# Mutations in a minibinder against an ApaG domain-containing protein

The target is an ApaG domain-containing protein from *Moritella*.

Target sequence: MVSVADSFTLIIDTEYVEEVSVPAQHRYFFTYTITLTNPLSQSVNLSSIQLLLTDSDGTVSELNNPFQDNDYLISSQQDFCYSNDIITHSPLSIVQGKIELQLNASELVVITVEPFRLVTPNLLH

Starting binder sequence: SLSRDEKFDQLLELLKYLTAEEVRIMAEILMRNNFARAFGSDSAEDRAEFRRRAEALIREQERRRQ

Here is the predicted structure of the unmutated complex.
């Protein structure tokens, strides 16, 4: 049986923003975009995006949850798109987490955000 | 609090989502000046053990890419 969570499409896009980064000061700017598609025949409430950043300098920090106080309704078959910036201390970091959806008053669905990397282009060359 | 092995396990599980080269880079950054911050202690034994486990992971990731 395929779980309801598995039916949602989650796409993560990242970008290194070189023009505002200052590597000499250990400041690396990235953007990320989360696109979540509701495949259901009913609306769902997006109640949280909880992300954890693990930087190569050994620090671990929680990223802001944009929906802590308010839910966002995702209509049937519609996309939800969220973008934000991250400043890291190193050229390589990993983000992981979860997205919580409320289908109704008693039914919570958790979508795992599989770890994704934030990597500067020059690191790999 | 978490033991050394538990802290190593948590990080090494996360590193499985990286390529061998990325694991090598992250391990090097941690080992240079960040080991105590990451793991709460900094001894030659702890560094050697982390290096051994990171090298094992690198070999596994290289095998997957081959």
């Amino acid at each position: 049986m395929v779980s309801v969570a598995d039916s949602f499409t989650l796409i993560i896009d990242t970008e290194y923003v070189e023009e505002v980064s200052v590597p000499a000061q250990h400041r690396y700017f990235f953007t990320y975009t989360i696109t979540l598609t509701n495949p259901l025949s009913q609306s769902v409430n997006l109640s949280s995006i909880q992300l954890l950043l693990t930087d190569s300098d050994g620090t671990v920090s929680e990223l802001n949850n944009p929906f802590q106080d308010n839910d966002y309704l995702i209509s049937s078959q519609q996309d939800f798109c969220y973008s934000n910036d991250i400043i890291t201390h190193s050229p390589l970091s990993i983000v992981q987490g979860k997205i919580e959806l409320q289908l109704n008053a008693s039914e919570l669905v958790v979508i795992t955000v599989e770890p994704f990397r934030l990597v500067t282009p020059n690191l790999l060359h | 609090s978490l033991s050394r092995d538990e802290k190593f396990d948590q990080l090494l599980e996360l590193l499985k989502y990286l390529t061998a080269e990325e694991v090598r880079i992250m391990a090097e950054i941690l080992m240079r000046n960040n080991f105590a911050r990451a793991f709460g202690s900094d001894s030659a034994e702890d560094r050697a053990e982390f290096r051994r486990r990171a090298e094992a992971l690198i070999r596994e990731q290289e095998r997957r890419r081959q």

Every structure here is predicted, and every effect on binding is computed from those models rather than measured.

## Glu22→Trp

The starting binder is the first template, the design on which mutations are made. Its Glu22, in helix 2, lies against target Leu92 and forms a salt bridge with target Arg117. What does Glu22→Trp do?

Predicted binding is greatly reduced, and the template stays. No reliable pose emerges, probably because the bulky, neutral ring cannot replace the charge pair.

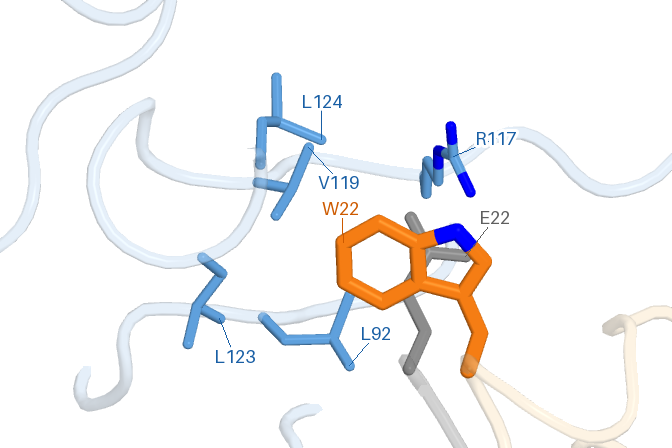
Glu22→Trp near target Leu92, Arg117 and Leu123, with the old side chain gray, the new one orange and target residues blue. The close-ups each come from a single predicted structure, whose polar contacts are dashed; the text follows the consensus of the predictions, so the two can differ.

## Leu14→Val

Binder Leu14, in helix 1, nestles against target Thr54, Ile94 and Pro115. How does Leu14→Val fare?

It scores far below the template and is dropped. The binder's placement becomes uncertain. Valine is also hydrophobic, but may be too short to span this patch.

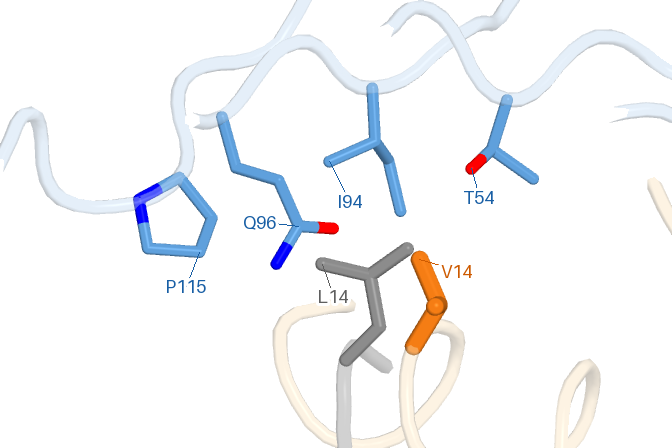
Leu14→Val beside target Thr54, Ile94 and Pro115.

## Glu22→Met

What if Glu22→Met replaces the binder glutamate that meets target Leu92 and Arg117?

The variant ranks lower and is set aside. Methionine still touches target Leu92 but loses Arg117, suggesting that hydrophobic contact alone does not make up for the salt bridge.

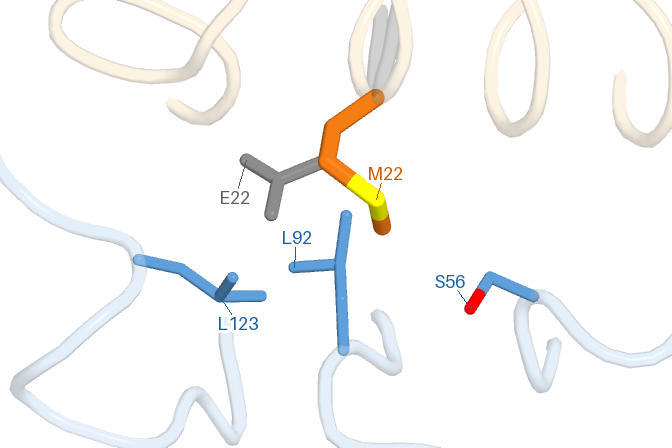
Glu22→Met near target Ser56, Leu92 and Leu123, with the old binder laid onto the new pose.

## Leu14→Gln and Asn34→His

Binder Leu14 covers target Thr54, Ile94 and Pro115, while Asn34, in a binder loop, rests on target Asp57. What comes of pairing Leu14→Gln with Asn34→His?

The pair is computed to be unfavorable and is not kept. Gln14 meets target Leu52, Thr54 and Val60, with a backbone hydrogen bond to Gln96, while His34 stays on target Asp57. Contacts shift elsewhere too. Leaving target Ile94 and Pro115 may be costly, but this round cannot separate the two mutations.

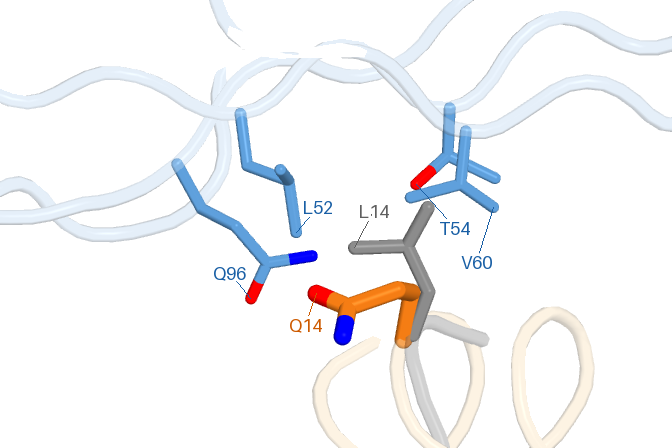
Leu14→Gln near target Leu52, Thr54, Val60 and Gln96, with the old binder laid onto the new pose.

## Leu15→Arg

Binder Leu15, in helix 1, only grazes target Ile94. What is the effect of Leu15→Arg?

It is predicted to be very harmful and is discarded. The model finds no dependable pose. So faint a contact hardly explains this, though the leucine may support the binder's own fold.

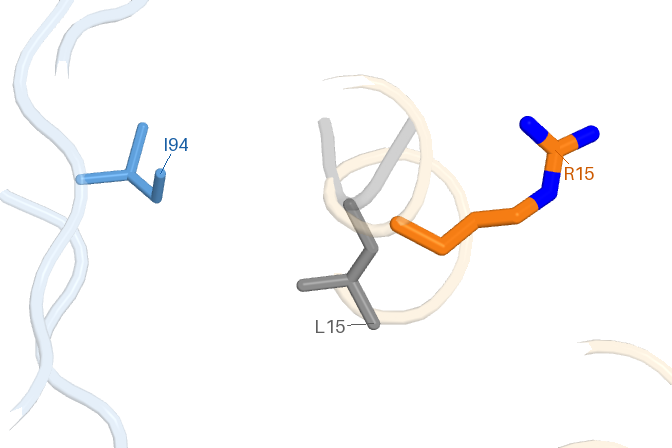
Leu15→Arg beside target Ile94.

## Leu15→Trp

How does Leu15→Trp compare with that same binder leucine at the edge of target Ile94?

It ranks far lower, so leucine stays. Tryptophan also just brushes Ile94, but among other shifts, binder Arg37 loses its hydrogen bond to the backbone of target Asp57. Both replacements at position 15 are larger than leucine and may disturb how the helices sit together.

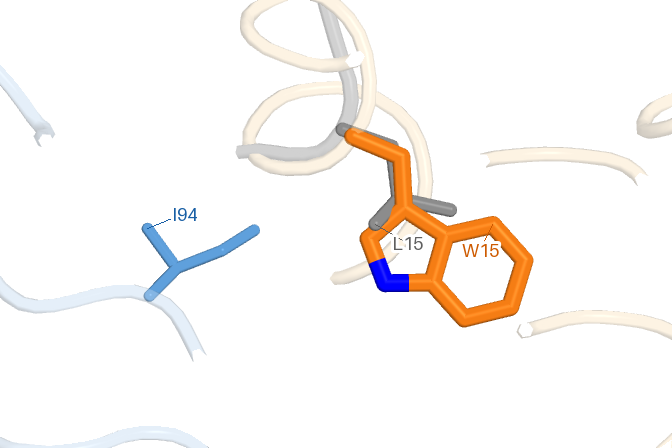
Leu15→Trp beside target Ile94.

## Leu18→Met

Leu18, in the loop after the binder's first helix, leans on target Ile94 and Arg117. What follows from Leu18→Met?

Predicted binding is reduced, and the template stands. Methionine keeps both partners and adds target Leu92, while binder Leu30 loses contact with target Ser56. The more flexible chain may fit less snugly despite its reach.

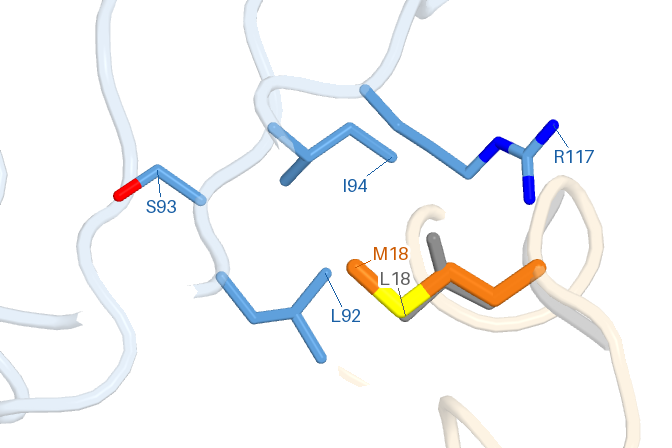
Leu18→Met among target Leu92, Ile94 and Arg117.

## Met26→Arg

Binder Met26, in helix 2, sits against target Ser56. Where does Met26→Arg rank?

Far lower than the template, which is retained. No trustworthy pose results, perhaps because a charge is poorly accommodated near the target's hydrophobic Leu92 and Ile94.

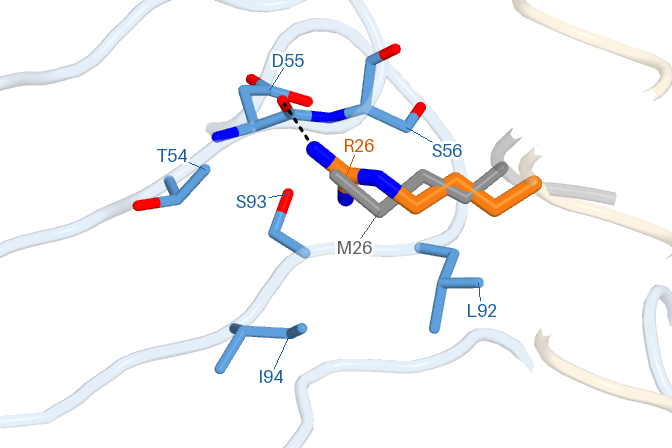
Met26→Arg near target Asp55, Ser56, Leu92 and Ile94.

## Glu22→Lys

Glu22→Lys reverses the charge of the binder residue touching target Leu92 and Arg117. What happens?

The mutation is computed to be strongly unfavorable and is rejected. The binder cannot be placed with confidence. Lysine likely repels target Arg117, and all three replacements point to a need for negative charge here.

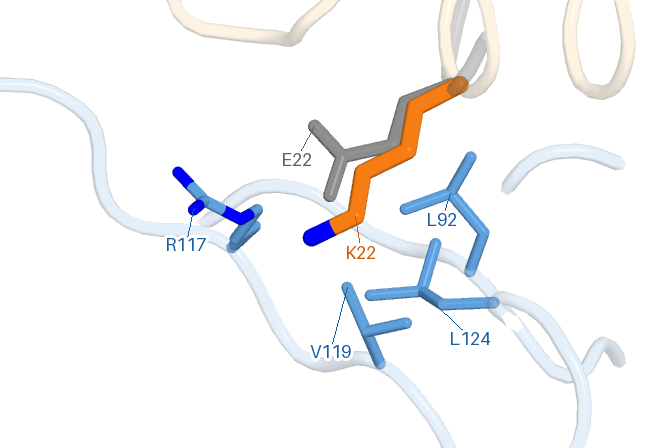
Glu22→Lys near target Leu92 and Arg117, with the variant laid onto the earlier design's pose.

## Met26→Phe

What does Met26→Phe make of the binder methionine's place on target Ser56?

Predicted binding is improved, and this variant becomes the template. Phe26 contacts target Asp55, Ser56, Leu92 and Ile94. Binder Ile29 gains target Pro91, and binder Arg37 forms a salt bridge with target Asp57. Binder Leu30 trades packing on target Ser56 for a hydrogen bond between their backbones, while binder Glu22 leaves target Leu92. The uncharged ring probably fills a partly hydrophobic hollow better than methionine or arginine.

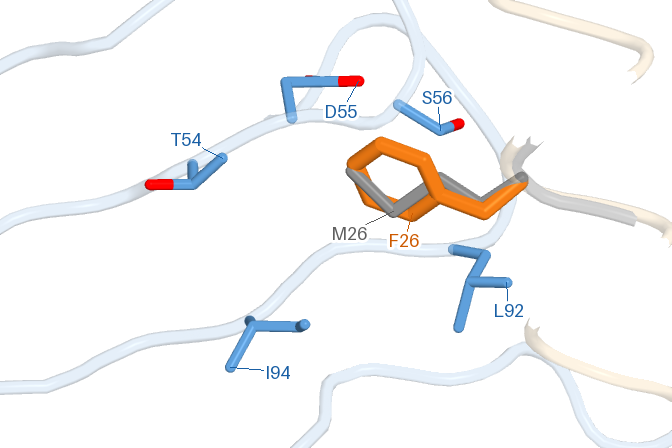
Met26→Phe among target Asp55, Ser56, Leu92 and Ile94.

## Gln61→Lys

Binder Gln61, in helix 4, has no lasting contact with the target. Does Gln61→Lys matter?

Predicted binding is essentially unchanged, and the template keeps glutamine. Lysine finds no steady partner either, as expected away from the interface.

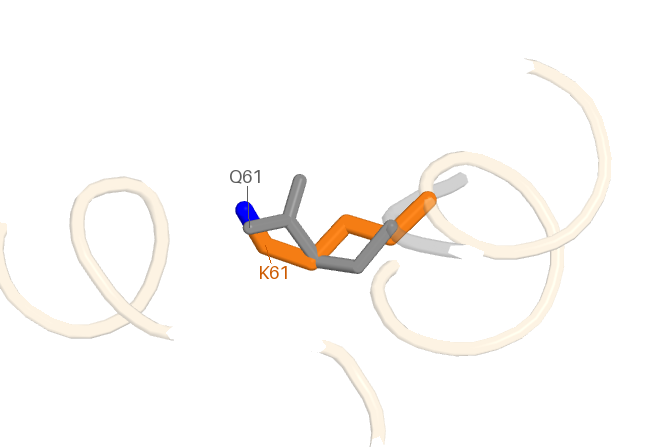
Gln61→Lys, with no target residue close enough to draw.

## Leu14→Ala

Binder Leu14 still lies across target Thr54, Ile94 and Pro115. How does the design respond to Leu14→Ala?

It scores far below the template, so leucine remains. Alanine reaches only target Ile94. As with valine, the shorter side chain seems to leave the patch underfilled.

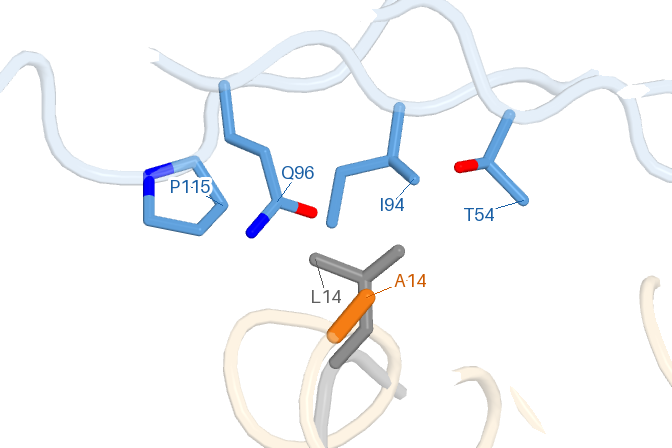
Leu14→Ala beside target Thr54, Ile94 and Pro115.

## Ile29→Val

Binder Ile29, in helix 2, touches target Ser56 and Pro91. What does Ile29→Val change?

Predicted binding is sharply reduced, and the mutation is left behind. Valine keeps Ser56 but misses Pro91, and the salt bridge from binder Arg37 to target Asp57 disappears. Isoleucine's extra carbon may help seat this side of the interface.

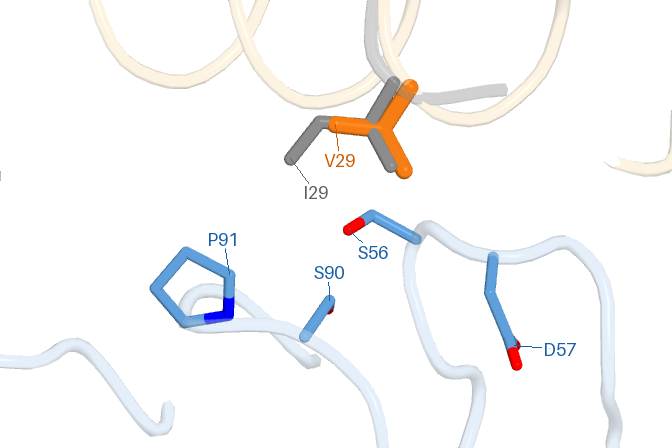
Ile29→Val near target Ser56, Asp57 and Pro91.

## Leu11→Tyr and Leu14→Phe

In binder helix 1, Leu11 skims target Thr54, and Leu14 contacts target Thr54, Ile94 and Pro115. How do Leu11→Tyr and Leu14→Phe fare together?

They are predicted to be very harmful, and neither is kept. The pose becomes unreliable. Two aromatic rings may crowd this surface, although either mutation could be responsible.

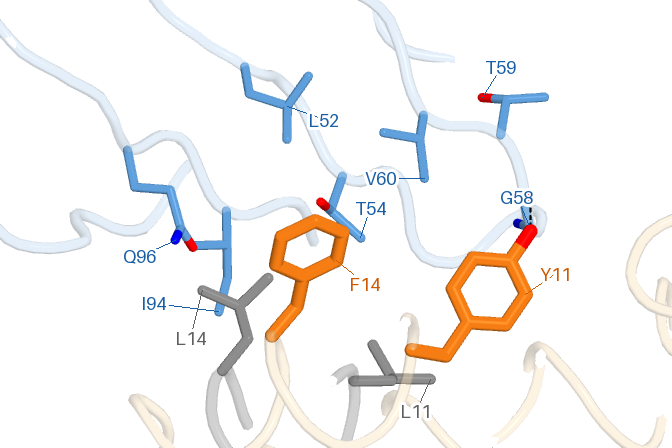
Leu11→Tyr and Leu14→Phe near target Thr54, Val60 and Ile94.

## Asn34→Gly

Binder Asn34 now rests on target Asp57 and hydrogen-bonds to its backbone. What results from Asn34→Gly in this loop?

The variant scores far above the template and takes its place. Gly34 only lightly touches target Asp57 and Gly58, so contacts do not explain the gain. Glycine may relieve crowding or allow a backbone turn that is strained in other residues.

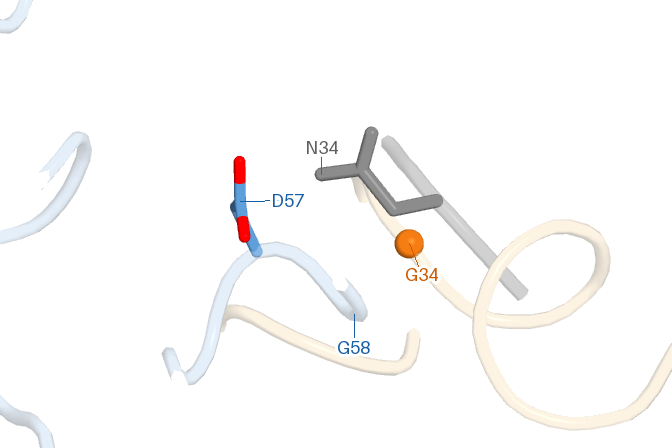
Asn34→Gly beside target Asp57 and Gly58.

## Gly34→His

With binder Gly34 just brushing target Asp57 and Gly58, what does Gly34→His do?

It is computed to be highly unfavorable, and glycine is carried forward. Histidine presses on target Asp57, but binder Leu30 loses its backbone hydrogen bond with target Ser56, and binder Arg37 loses contact with target Thr59. A side chain here plausibly holds the binder away from this target loop.

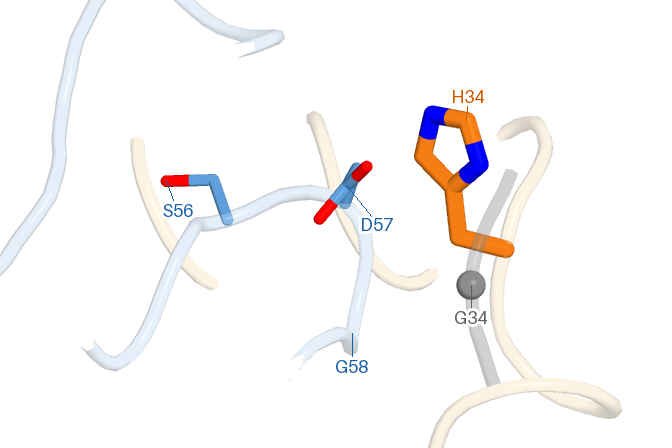
Gly34→His beside target Ser56, Asp57 and Gly58.

## Phe8→Met and Asn33→Glu

Binder Phe8, in helix 1, has no stable target contact, and binder Asn33, in helix 2, scarcely reaches target Asp57. What do Phe8→Met and Asn33→Glu do together?

The pair ranks higher, and both enter the template. Met8 has no steady target partner, Glu33 grazes target His26 and Asp57, and binder Ala38 loses contact with target Gly58. These contacts offer no clear explanation, and neither mutation can be credited alone.

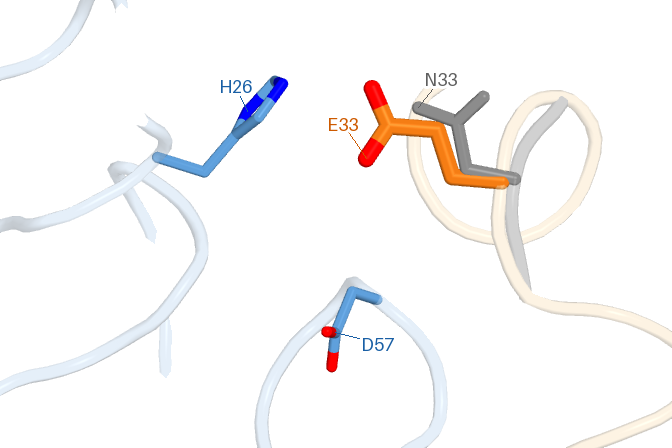
Asn33→Glu near target His26 and Asp57.

## What does this target want from a binder?

The best design of the series carries Phe8→Met, Met26→Phe, Asn33→Glu and Asn34→Gly. It ranks far higher than the start, and its interface is predicted with confidence.

Final binder sequence: SLSRDEKMDQLLELLKYLTAEEVRIFAEILMREGFARAFGSDSAEDRAEFRRRAEALIREQERRRQ

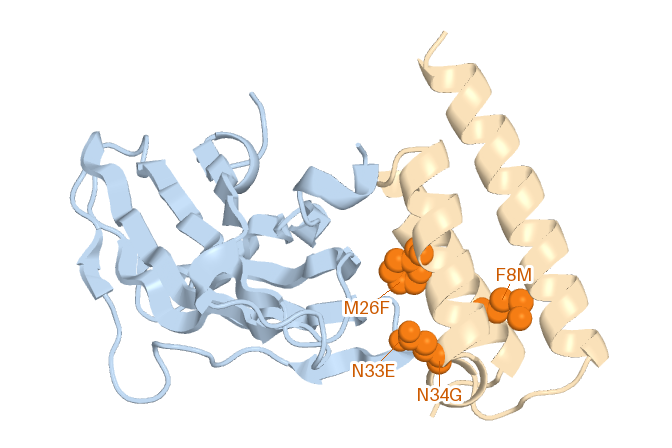
The final complex, with the target pale blue, the binder pale orange and side chains that differ from the start as orange spheres.

The predictions favor closely fitted hydrophobic side chains over target Pro91, Leu92, Ile94 and Pro115. On the binder, that means leucine at 14 and 18, phenylalanine at 26 and isoleucine at 29. Leucine is also preferred at 15, despite little direct contact. Binder Tyr17, Glu21 and Ile25 extend the modelled interface, though no round tests them.

They also favor a negative charge at binder position 22, facing target Arg117, and glycine at 34. Near that glycine, binder Leu30 and Arg37 hydrogen-bond to the target backbone at Ser56 and Asp57, respectively.

In the binder, the predictions argue against shortening the side chains at 14 or 29, enlarging 15, removing the acid at 22, or placing methionine at 18, arginine at 26 or a bulky residue at 34.